Mutating an antibody Fv against a SchA/CurD-like protein

The target is a SchA/CurD-like domain-containing protein from Actinomycetes, and the sequence used here may be just one domain of it. The site combines an aspartate-rich stretch of loops and strand with neighbouring helices.

Target sequence: MTQVAAIAWTFRRECRNEVENLLLRYPPPDSLQITDDDGNVVGRMLATAVFLRDNLVVRVMEFEGPLPELLRQKSMESTHAEIDRALQQYLEKPADLSTPEGFRTFFADSAMRCLYFRKPAQDPTGAIAR

Starting Fv: VH: QVQLQESGPGLVKPSETLSLTCTVSGFTGGNPTRHWVRQAPGKGLEWLGVIYRSGKAHYNTPFTSRLTISVDTSKNQFSLKLSSVTAADTAVYYCARQGGQRLEHWGQGTLVTVSS VL: EIVLTQSPDFQSVTPKEKVTITCRASQSVENNLHWYQQKPDQSPKLLIKHTTYLESGIPSRFSGSGSGTDFTLTINSLEAEDAATYYCQQSQNKRWTFGQGTKLEIK

Modelled complex:
Amino acid sequence: MTQVAAIAWTFRRECRNEVENLLLRYPPPDSLQITDDDGNVVGRMLATAVFLRDNLVVRVMEFEGPLPELLRQKSMESTHAEIDRALQQYLEKPADLSTPEGFRTFFADSAMRCLYFRKPAQDPTGAIAR
Amino acid sequence: QVQLQESGPGLVKPSETLSLTCTVSGFTGGNPTRHWVRQAPGKGLEWLGVIYRSGKAHYNTPFTSRLTISVDTSKNQFSLKLSSVTAADTAVYYCARQGGQRLEHWGQGTLVTVSS
Amino acid sequence: EIVLTQSPDFQSVTPKEKVTITCRASQSVENNLHWYQQKPDQSPKLLIKHTTYLESGIPSRFSGSGSGTDFTLTINSLEAEDAATYYCQQSQNKRWTFGQGTKLEIK
């Protein structure tokens, strides 16, 4: 079942260029598969987007499977962790992004409530209303 | 910053057990998925097995009766034991850390020779 | 078991030339195919993940393509430092496998 999650956070306004440059360095999704602690595939990463307005950053992720496993997998990716660690110096609300636990806390504190997620129905015959 | 280093005897006699340890540094607070891979001289890479974050291991089919992979999280170490070795087990042995569904960090490799 | 077969096993190549290496899987691995480079006396290094995505720090002359069972690694303008052995690896199931390798040497 496809899900979407979003976080929002702010950075010190004078640091916009530094933050934007770091955000652009996040690698593409490292893994399309989400696995549990026994190596079983339990989900799939479908898409991610990052938005910047003023001093606000919003990250949106579309995926299948359990969000906790996705977050744990992301926090353990070395390039992702390096960029997260570099970003922490610019956050308005301090957070420790140097550990997997700190990353999960930051995500929970930054989580946005999803009011709805709608995807167009697809007709198996290929006819989609405009 | 993640570094892996293999250690253990470079010479093992036939029929004995090959035993190696991999020490992981530069990564703490996590329990990564870890692998062993070997490469016989002049040959390609051969995946041996994995130990998952749970401590459960999964071995390549030819090795299920002879191979044990274990972890000591208190020392940031994991190990390989391969029993009943023959000359065919002579290889460079690599430990590696999984990132996503790939092997992102590799040790330097250690040559183990099986000889009388 | 998913068997990966690379072609060619060996190729002698000229700098600046375009080089292609293929990897064929015995059953579909979707896009879960990765490429590694191993220089003499060195550990393997990840080049391309999930068929088409270059690992950080890998030169843009490397590219990957394919899906399902047929995959290609391309070096668009070979440099002398690209002399190495290249391996494909699949992660479609828990039993990971590598291709047999393709060795590139400079003429």
């Amino acid at each position: 079942m496809t899900q979407v999650a979003a976080i929002a956070w702010t950075f010190r306004r004078e640091c916009r260029n530094e933050v934007e440059n770091l955000l652009l360095r996040y690698p593409p999704p490292d893994s399309l598969q989400i696995t549990d602690d026994d190596g079983n595939v339990v989900g799939r990463m479908l898409a991610t987007a990052v938005f910047l307005r003023d001093n606000l950053v919003v990250r949106v992720m579309e995926f299948e499977g359990p969000l906790p496993e996705l977050l744990r997998q992301k926090s353990m990716e070395s390039t992702h962790a390096e960029i997260d660690r570099a970003l922490q110096q610019y956050l308005e609300k301090p957070a420790d992004l140097s550990t997997p636990e700190g990353f999960r806390t930051f995500f929970a504190d930054s989580a946005m409530r999803c009011l709805y997620f709608r995807k167009p129905a697809q007709d198996p015959t290929g006819a989609i209303a405009r | 910053q993640v570094q892996l280093q293999e250690s253990g005897p470079g010479l093992v006699k036939p029929s004995e057990t090959l035993s190696l340890t991999c020490t992981v540094s530069g990564f703490t607070g996590g329990n990564p998925t870890r692998h062993w891979v070997r490469q016989a001289p002049g040959k390609g890479l051969e995946w041996l097995g994995v130990i998952y974050r749970s401590g459960k291991a999964h071995y390549n089919t030819p090795f299920t009766s002879r191979l044990t992979i274990s972890v000591d999280t208190s020392k940031n170490q994991f190990s390989l034991k391969l029993s009943s070795v023959t000359a065919a087990d002579t290889a460079v042995y690599y430990c590696a850390r999984q990132g996503g569904q790939r092997l992102e960090h590799w040790g330097q490799g250690t040559l183990v020779t099986v000889s009388s | 078991e998913i068997v990966l077969t690379q072609s060619p096993d060996f190729q002698s190549v000229t700098p600046k030339e375009k080089v292609t290496i293929t990897c064929r899987a015995s059953q579909s691995v979707e896009n879960n195919l990765h490429w590694y480079q191993q220089k003499p006396d060195q550990s393997p290094k990840l080049l391309i993940k999930h068929t088409t995505y270059l690992e950080s720090g890998i030169p843009s002359r490397f590219s990957g393509s394919g899906s399902g069972t047929d995959f290609t690694l391309t070096i668009n303008s070979l440099e002398a430092e690209d002399a190495a052995t290249y391996y494909c690896q699949q992660s479609q199931n828990k039993r990971w496998t590598f291709g047999q390798g393709t060795k590139l040497e400079i003429k």

Every structure and outcome here reflects a computed view of the interface, with nothing measured in a lab. Binder residues carry HC or LC for heavy or light chain, unprefixed residues are the target's, and numbering is sequential along each chain. Each variant is built on and compared with the current lead, initially the starting Fv.

The first variant, LC Q92H, changes a CDR-L3 glutamine that only grazes Gln33. The ranking is about the same, and the mutation is not kept. Histidine is just as marginal a neighbour of Gln33.

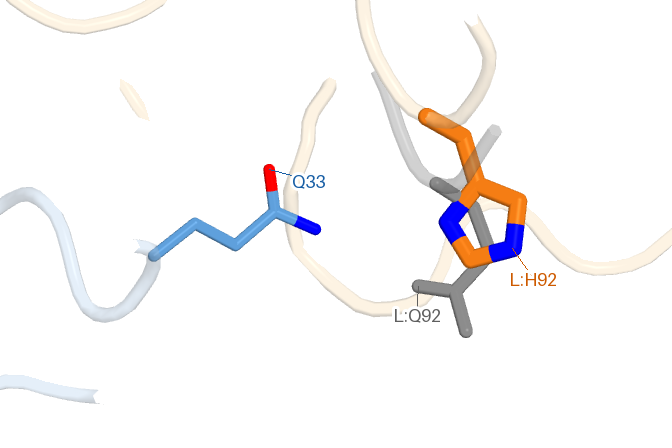
LC Q92H near Gln33, with the old side chain gray, the new one orange and target residues blue. These views use one predicted model apiece and draw its polar contacts as dashes; some don't hold up in repeat predictions, and the text doesn't count them.

HC G30I/Y52I/R53Y alters CDR-H1 and CDR-H2. HC Gly30 skims Met76, HC Tyr52 lies on Asp38 and Gly39, and HC Arg53, beside Arg72, pairs its backbone with Asp37 and forms salt bridges to Asp37 and Glu69. The variant ranks far worse. No reliable pose emerges, so damage to the hold on the acidic Asp37 loop is only a guess.

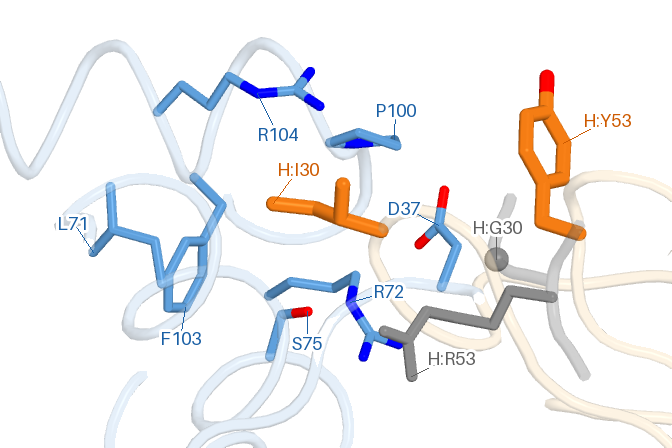
HC R53Y and G30I, with Asp37, Arg72, Ser75 and Phe103.

LC Y53H replaces the CDR-L2 tyrosine resting on Pro28. Predicted affinity hardly moves, and tyrosine stays. Histidine also lies against Pro28, suggesting that either flat ring can cover the proline.

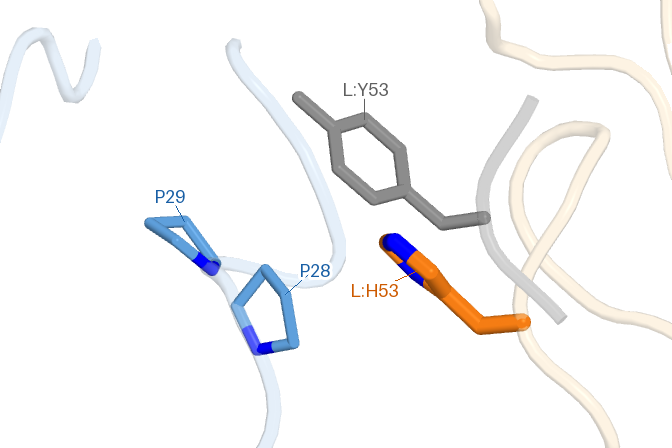
LC Y53H beside Pro28 and Pro29.

HC F27I/R97Y comes with LC N32P. HC Phe27 leans on Met76, HC Arg97 in CDR-H3 hydrogen-bonds to that residue's backbone, and LC Asn32 in CDR-L1 brushes Gln33. This combination underperforms in silico. It cannot be placed with confidence, leaving the cause open.

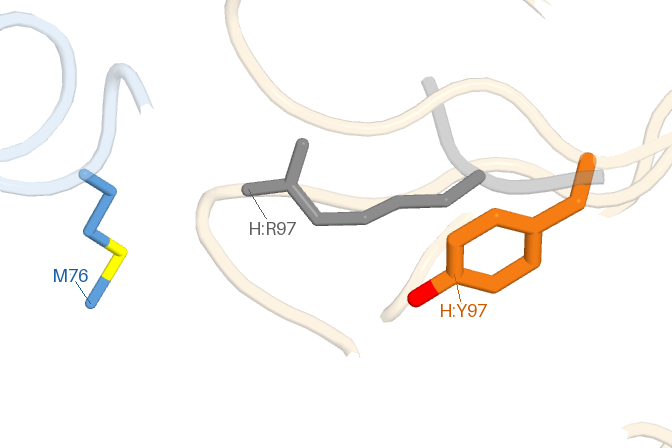
HC R97Y with Met76.

HC R102Q changes a CDR-H3 arginine that forms a salt bridge with Asp30. Predicted affinity rises, and this becomes the current lead. The glutamine hydrogen-bonds to the Asp30 backbone and the pose shifts, bringing HC Gln101 against Ser31 and LC His50 against Leu32, while HC Arg53 loses Glu69. A shorter side chain may let the loop settle in a way that outweighs the lost salt bridges.

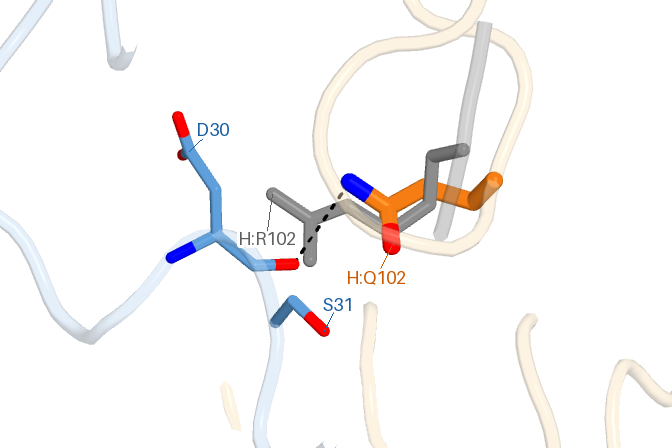
HC R102Q beside Asp30 and Ser31.

Next is HC F27L/Y52V/E104M with LC Y53F. HC Phe27 now has no stable partner, HC Tyr52 covers Asp38 and Gly39, HC Glu104 grazes Ser78, and LC Tyr53 meets Pro28 and Leu32. The variant ranks worse. The leucine and methionine make no lasting contact, the phenylalanine sits on Pro28 and Pro29, and the valine reaches only Asp38, whose backbone now bonds to HC His58 instead of LC Lys94. Uncovering Gly39 is a plausible cost, though it is not isolated here.

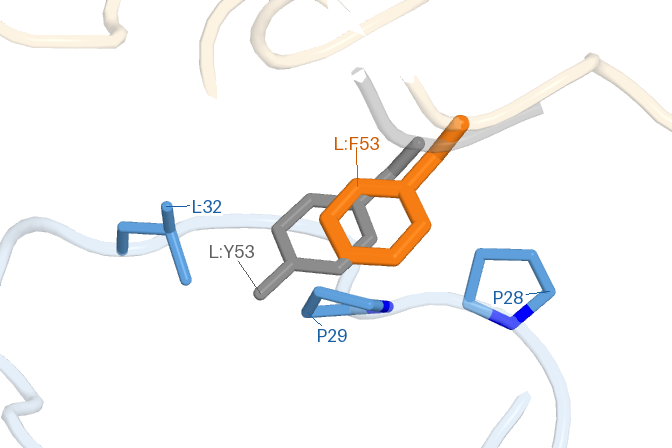
LC Y53F with Pro28, Pro29 and Leu32.

HC G29F/Y52F is paired with LC H50I. HC Gly29 in CDR-H1 has no regular contact, HC Tyr52 lies over Asp38 and Gly39, and LC His50 in CDR-L2 touches Ser31 and Leu32, bonding to the latter's backbone. The set is predicted to boost binding and is carried forward. HC Phe29 reaches Ser98, Thr99 and Pro100, the other replacements preserve their packing, and the Leu32 backbone now bonds to HC Gln101. The added aromatic surface is an attractive explanation, but the credit belongs to the set.

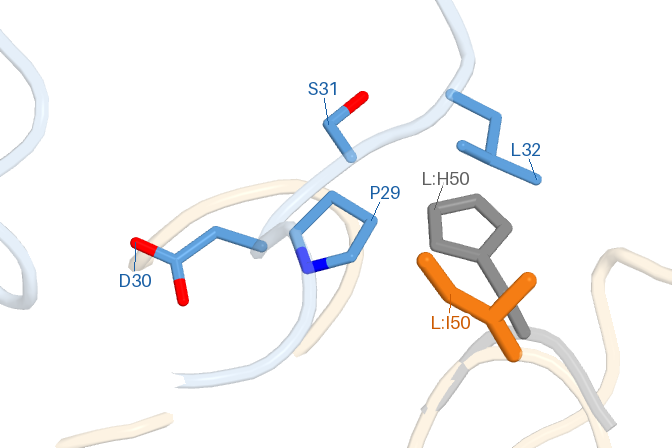
LC H50I with Pro29, Asp30, Ser31 and Leu32.

HC F52V/Q101Y with LC N32L/Y53F involves HC Gln101, which hydrogen-bonds along the stretch from Asp30 to Gln33. HC Phe52 covers Asp38 and Gly39, LC Asn32 skims Gln33, and LC Tyr53 rests on Pro28 and Pro29. Predicted affinity falls sharply. HC Tyr101 bonds to Gln73 and the Gln33 backbone, and LC Leu32 meets Ser31, but the CDR-H3 bonds to the Asp30 and Leu32 backbones disappear. The valine gives up Gly39 and the phenylalanine Pro29. The new contacts apparently cannot repay losses spread over several loops.

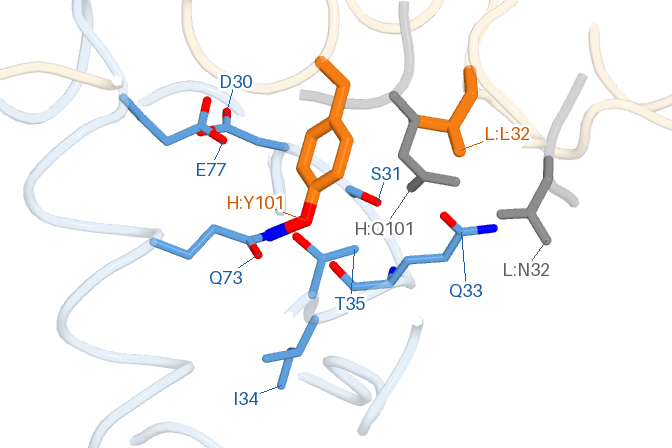
HC Q101Y and LC N32L, with Asp30, Ser31, Gln33, Thr35 and Gln73.

HC T28V changes a CDR-H1 threonine with no consistent target contact. It ranks about level and is not adopted. Valine is similarly unengaged, and a new bond from HC Arg53 to the Asp36 backbone brings no evident benefit.

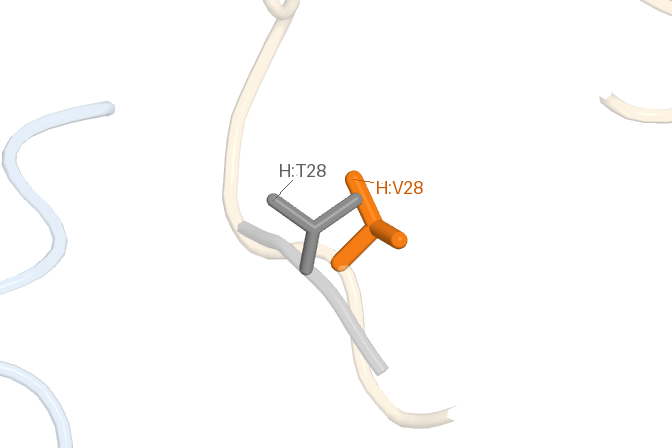
HC T28V, with no target residue near enough to draw.

In HC F29Y/S54Y with LC E30Q/I50W, the outgoing HC Ser54 hydrogen-bonds to Asp38 and the Asp37 backbone. HC Phe29 lies along Ser98 to Pro100, LC Glu30 brushes Arg44, and LC Ile50 contacts Ser31 and Leu32. The variant underperforms badly in silico. There is no trustworthy pose, though bulky rings at HC 54 and LC 50 could crowd closely fitted positions.

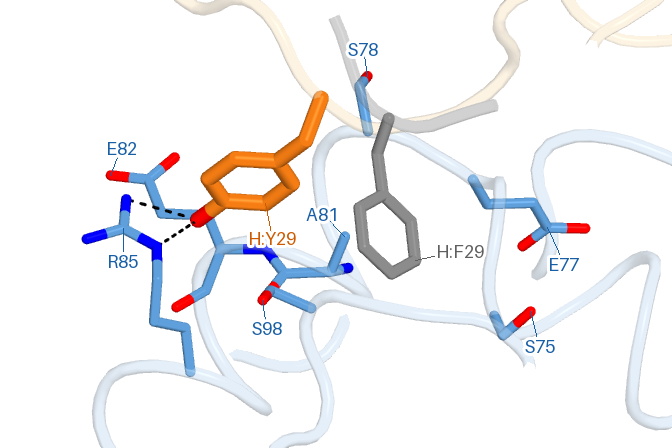
HC F29Y with Ser75, Ser78, Ala81, Arg85 and Ser98.

HC F27N/F29Y/G100I replaces HC Phe27, just touching Arg85, HC Phe29 on Ser98 to Pro100, and HC Gly100, which skims Asp30 and Ser31. These mutations are predicted to diminish binding. The tyrosine bonds to the Ser75 backbone and meets Ala81, Thr99 and Pro100, while the isoleucine contacts Asp30, Ser31, Gln73 and Glu77. However, HC Gln101 loses its bonds to Ser31, Leu32 and Gln33, perhaps displaced by its enlarged neighbour.

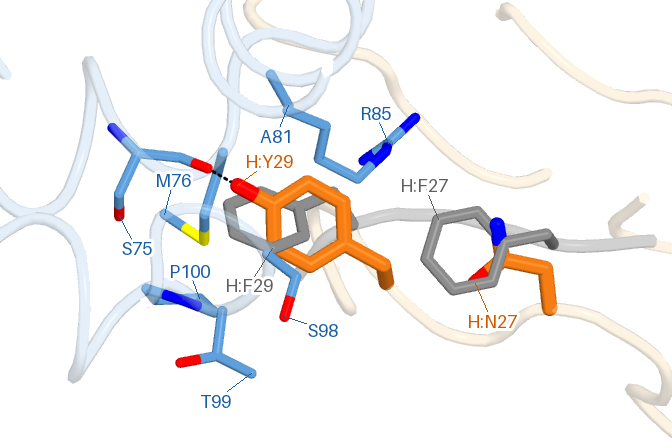
HC F29Y and F27N, with Ser75, Ala81, Arg85, Thr99 and Pro100.

HC F29K/F52K/S54H exchanges the ring on Ser98 to Pro100, the ring on Asp38 and Gly39, and the serine bonded to Asp37 and Asp38. It ranks far worse. Without a dependable pose, one can only suppose that flexible, charged lysines substitute poorly for flat packing surfaces, even beside an acidic loop.

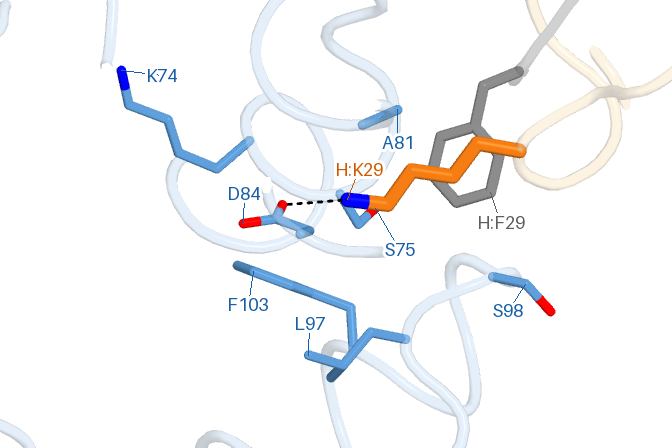
HC F29K with Lys74, Ser75, Asp84, Leu97, Ser98 and Phe103.

HC F29M/F52Y/A57T/Q101N changes those same rings, the noncontacting HC Ala57, and the glutamine bonded along Asp30 to Gln33. Predicted affinity falls. The tyrosine keeps Asp38 and Gly39 and the threonine stays unengaged, but the methionine only grazes Leu97 and Ser98. The asparagine still bonds to Ser31 and Gln33, without glutamine's packing or its bonds to Asp30 and Leu32. Thinner contact at HC 29, HC 101 or both is the likely cost.

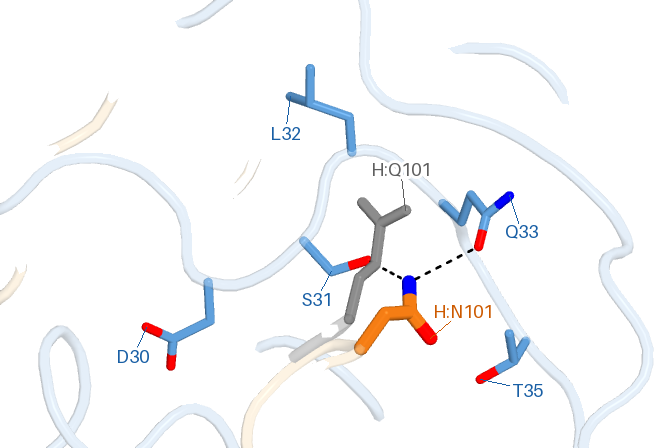
HC Q101N with Asp30, Ser31, Leu32, Gln33 and Thr35.

HC F29W/R53H/S54N with LC I50R replaces the ring on Ser98 to Pro100, the arginine salt-bridged to Asp37, the serine bonded to Asp37 and Asp38, and the isoleucine against Ser31 and Leu32. The ranking is much worse. No convincing pose is found, although disturbing neighbouring partners of Asp37 together is a reasonable suspect.

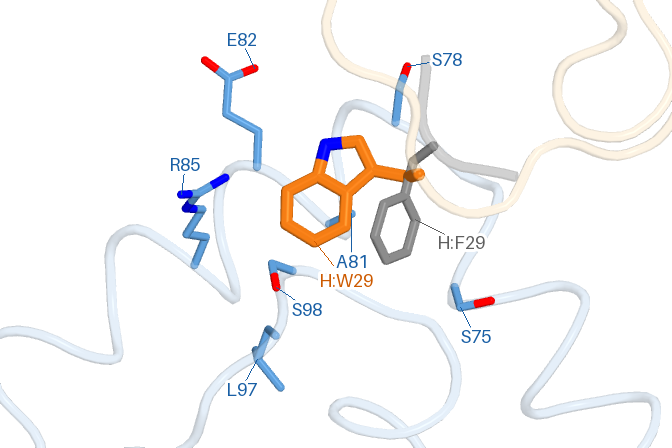
HC F29W with Ser75, Ala81, Arg85, Leu97 and Ser98.

HC T28V/G30Y/Q102V comes with LC S91F. HC Gln102 bonds to the Asp30 backbone, whereas HC Thr28 has no stable partner, HC Gly30 skims Met76 and LC Ser91 brushes Gln33. The variant outperforms the current lead in silico and replaces it. In a shifted pose, HC Val102 sits against Asp30, and its backbone and that of HC Gly100 bond to the aspartate. HC Arg97 gains bonds to Met76 and Ser78, while HC Gln101 releases those to Ser31, Leu32 and Gln33. The other new side chains make little or no contact, so reseating of CDR-H3 seems the likeliest reason, whichever mutation causes it.

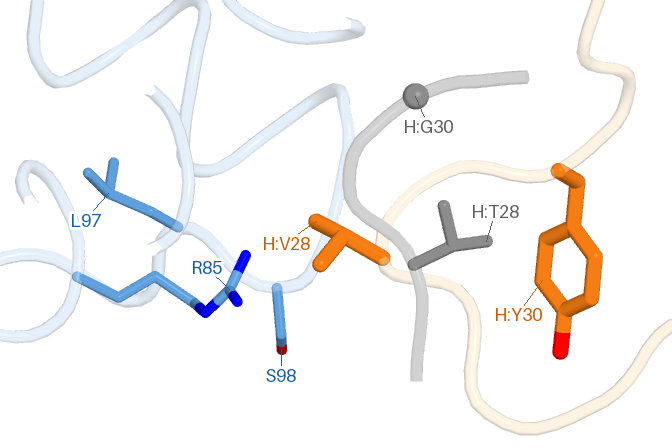
HC G30Y and T28V with Arg85, Leu97 and Ser98, the previous binder overlaid on the new pose.

HC G99I/V102L is combined with LC N32F/I50L. HC Gly99 lightly touches Asp30, Met76 and Glu77, HC Val102 holds Asp30, LC Asn32 grazes Ser31 and Leu32, and LC Ile50 now spans Pro28 to Asp30. Predicted affinity drops steeply. HC Ile99 meets Asp30 and Glu77, LC Phe32 meets Leu32 and Gln33, and HC Tyr30 reaches Arg72 and Met76. Yet HC Leu102 lacks the backbone bond, LC Leu50 hardly engages, HC Arg97 loses its bonds and HC Phe29 leaves Met76. Added bulk probably unseats CDR-H3.

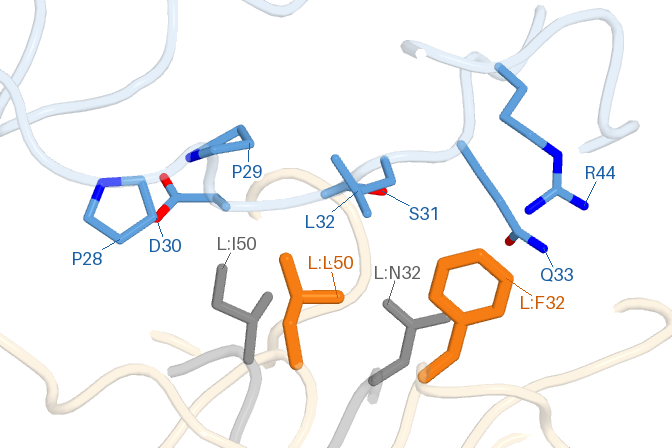
LC I50L and N32F, with Pro28 through Gln33 and Arg44.

HC F52T alone replaces the ring over Asp38 and Gly39. It ranks far worse. Threonine contacts Asp37 instead, HC Arg53 and HC Ser54 lose their backbone pairing with Asp37, and HC Phe29 comes off Met76. The ring seems to hold CDR-H2 in register, consistent with the poor rankings of the combinations that put isoleucine, valine or lysine here.

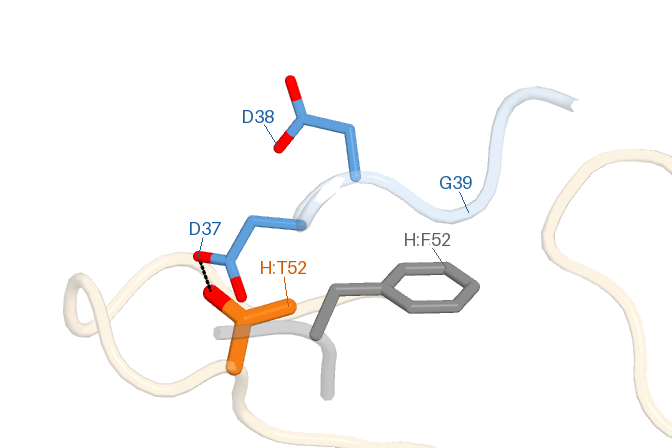
HC F52T with Asp37, Asp38 and Gly39.

The best design overall carries HC T28V/G29F/G30Y/Y52F/R102V and LC H50I/S91F. It ranks far better than the start, and its interface is predicted with moderate confidence.

Final Fv: VH: QVQLQESGPGLVKPSETLSLTCTVSGFVFYNPTRHWVRQAPGKGLEWLGVIFRSGKAHYNTPFTSRLTISVDTSKNQFSLKLSSVTAADTAVYYCARQGGQVLEHWGQGTLVTVSS VL: EIVLTQSPDFQSVTPKEKVTITCRASQSVENNLHWYQQKPDQSPKLLIKITTYLESGIPSRFSGSGSGTDFTLTINSLEAEDAATYYCQQFQNKRWTFGQGTKLEIK

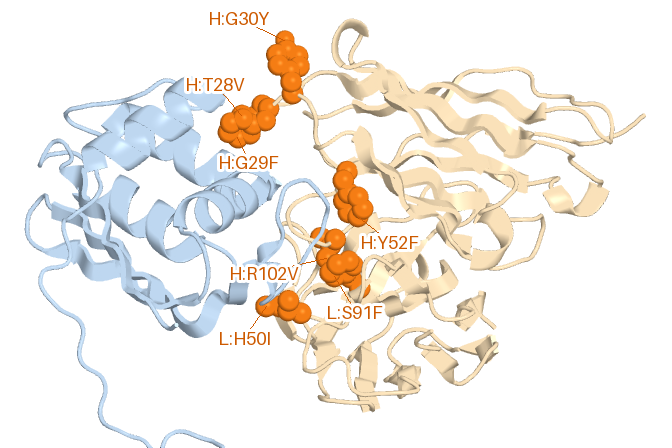
The final complex, with the target pale blue, the binder pale orange and side chains that differ from the start as orange spheres.

The predictions favor a binder that holds both acidic loops of this site through backbone hydrogen bonds and close packing. The clearest preference is an aromatic ring at HC 52, phenylalanine or tyrosine, over Asp38 and Gly39. Around it, HC Arg53 and the small HC Ser54 pair with Asp37, while HC Lys56 engages Asp38 and LC Lys94 runs along Asp38 to Asn40. At Asp30, they favor contact from the CDR-H3 backbone, with glycines at HC 99 and 100, glutamine at HC 101 and a neutral valine or glutamine rather than arginine at HC 102. Nearby, HC Arg97 ties the loop to Met76 and Ser78.

On evidence from combined mutations only, they also favor phenylalanine at HC 29 against Met76, Pro100 and Phe103, and isoleucine at LC 50 along Pro28 to Asp30. Either tyrosine or histidine at LC 53 can cover Pro28. The changes to avoid are removing the HC 52 ring and, less certainly, replacing HC Arg53 or HC Ser54 or enlarging HC 99 to 101, where new contacts repeatedly come with the loss of existing hydrogen bonds.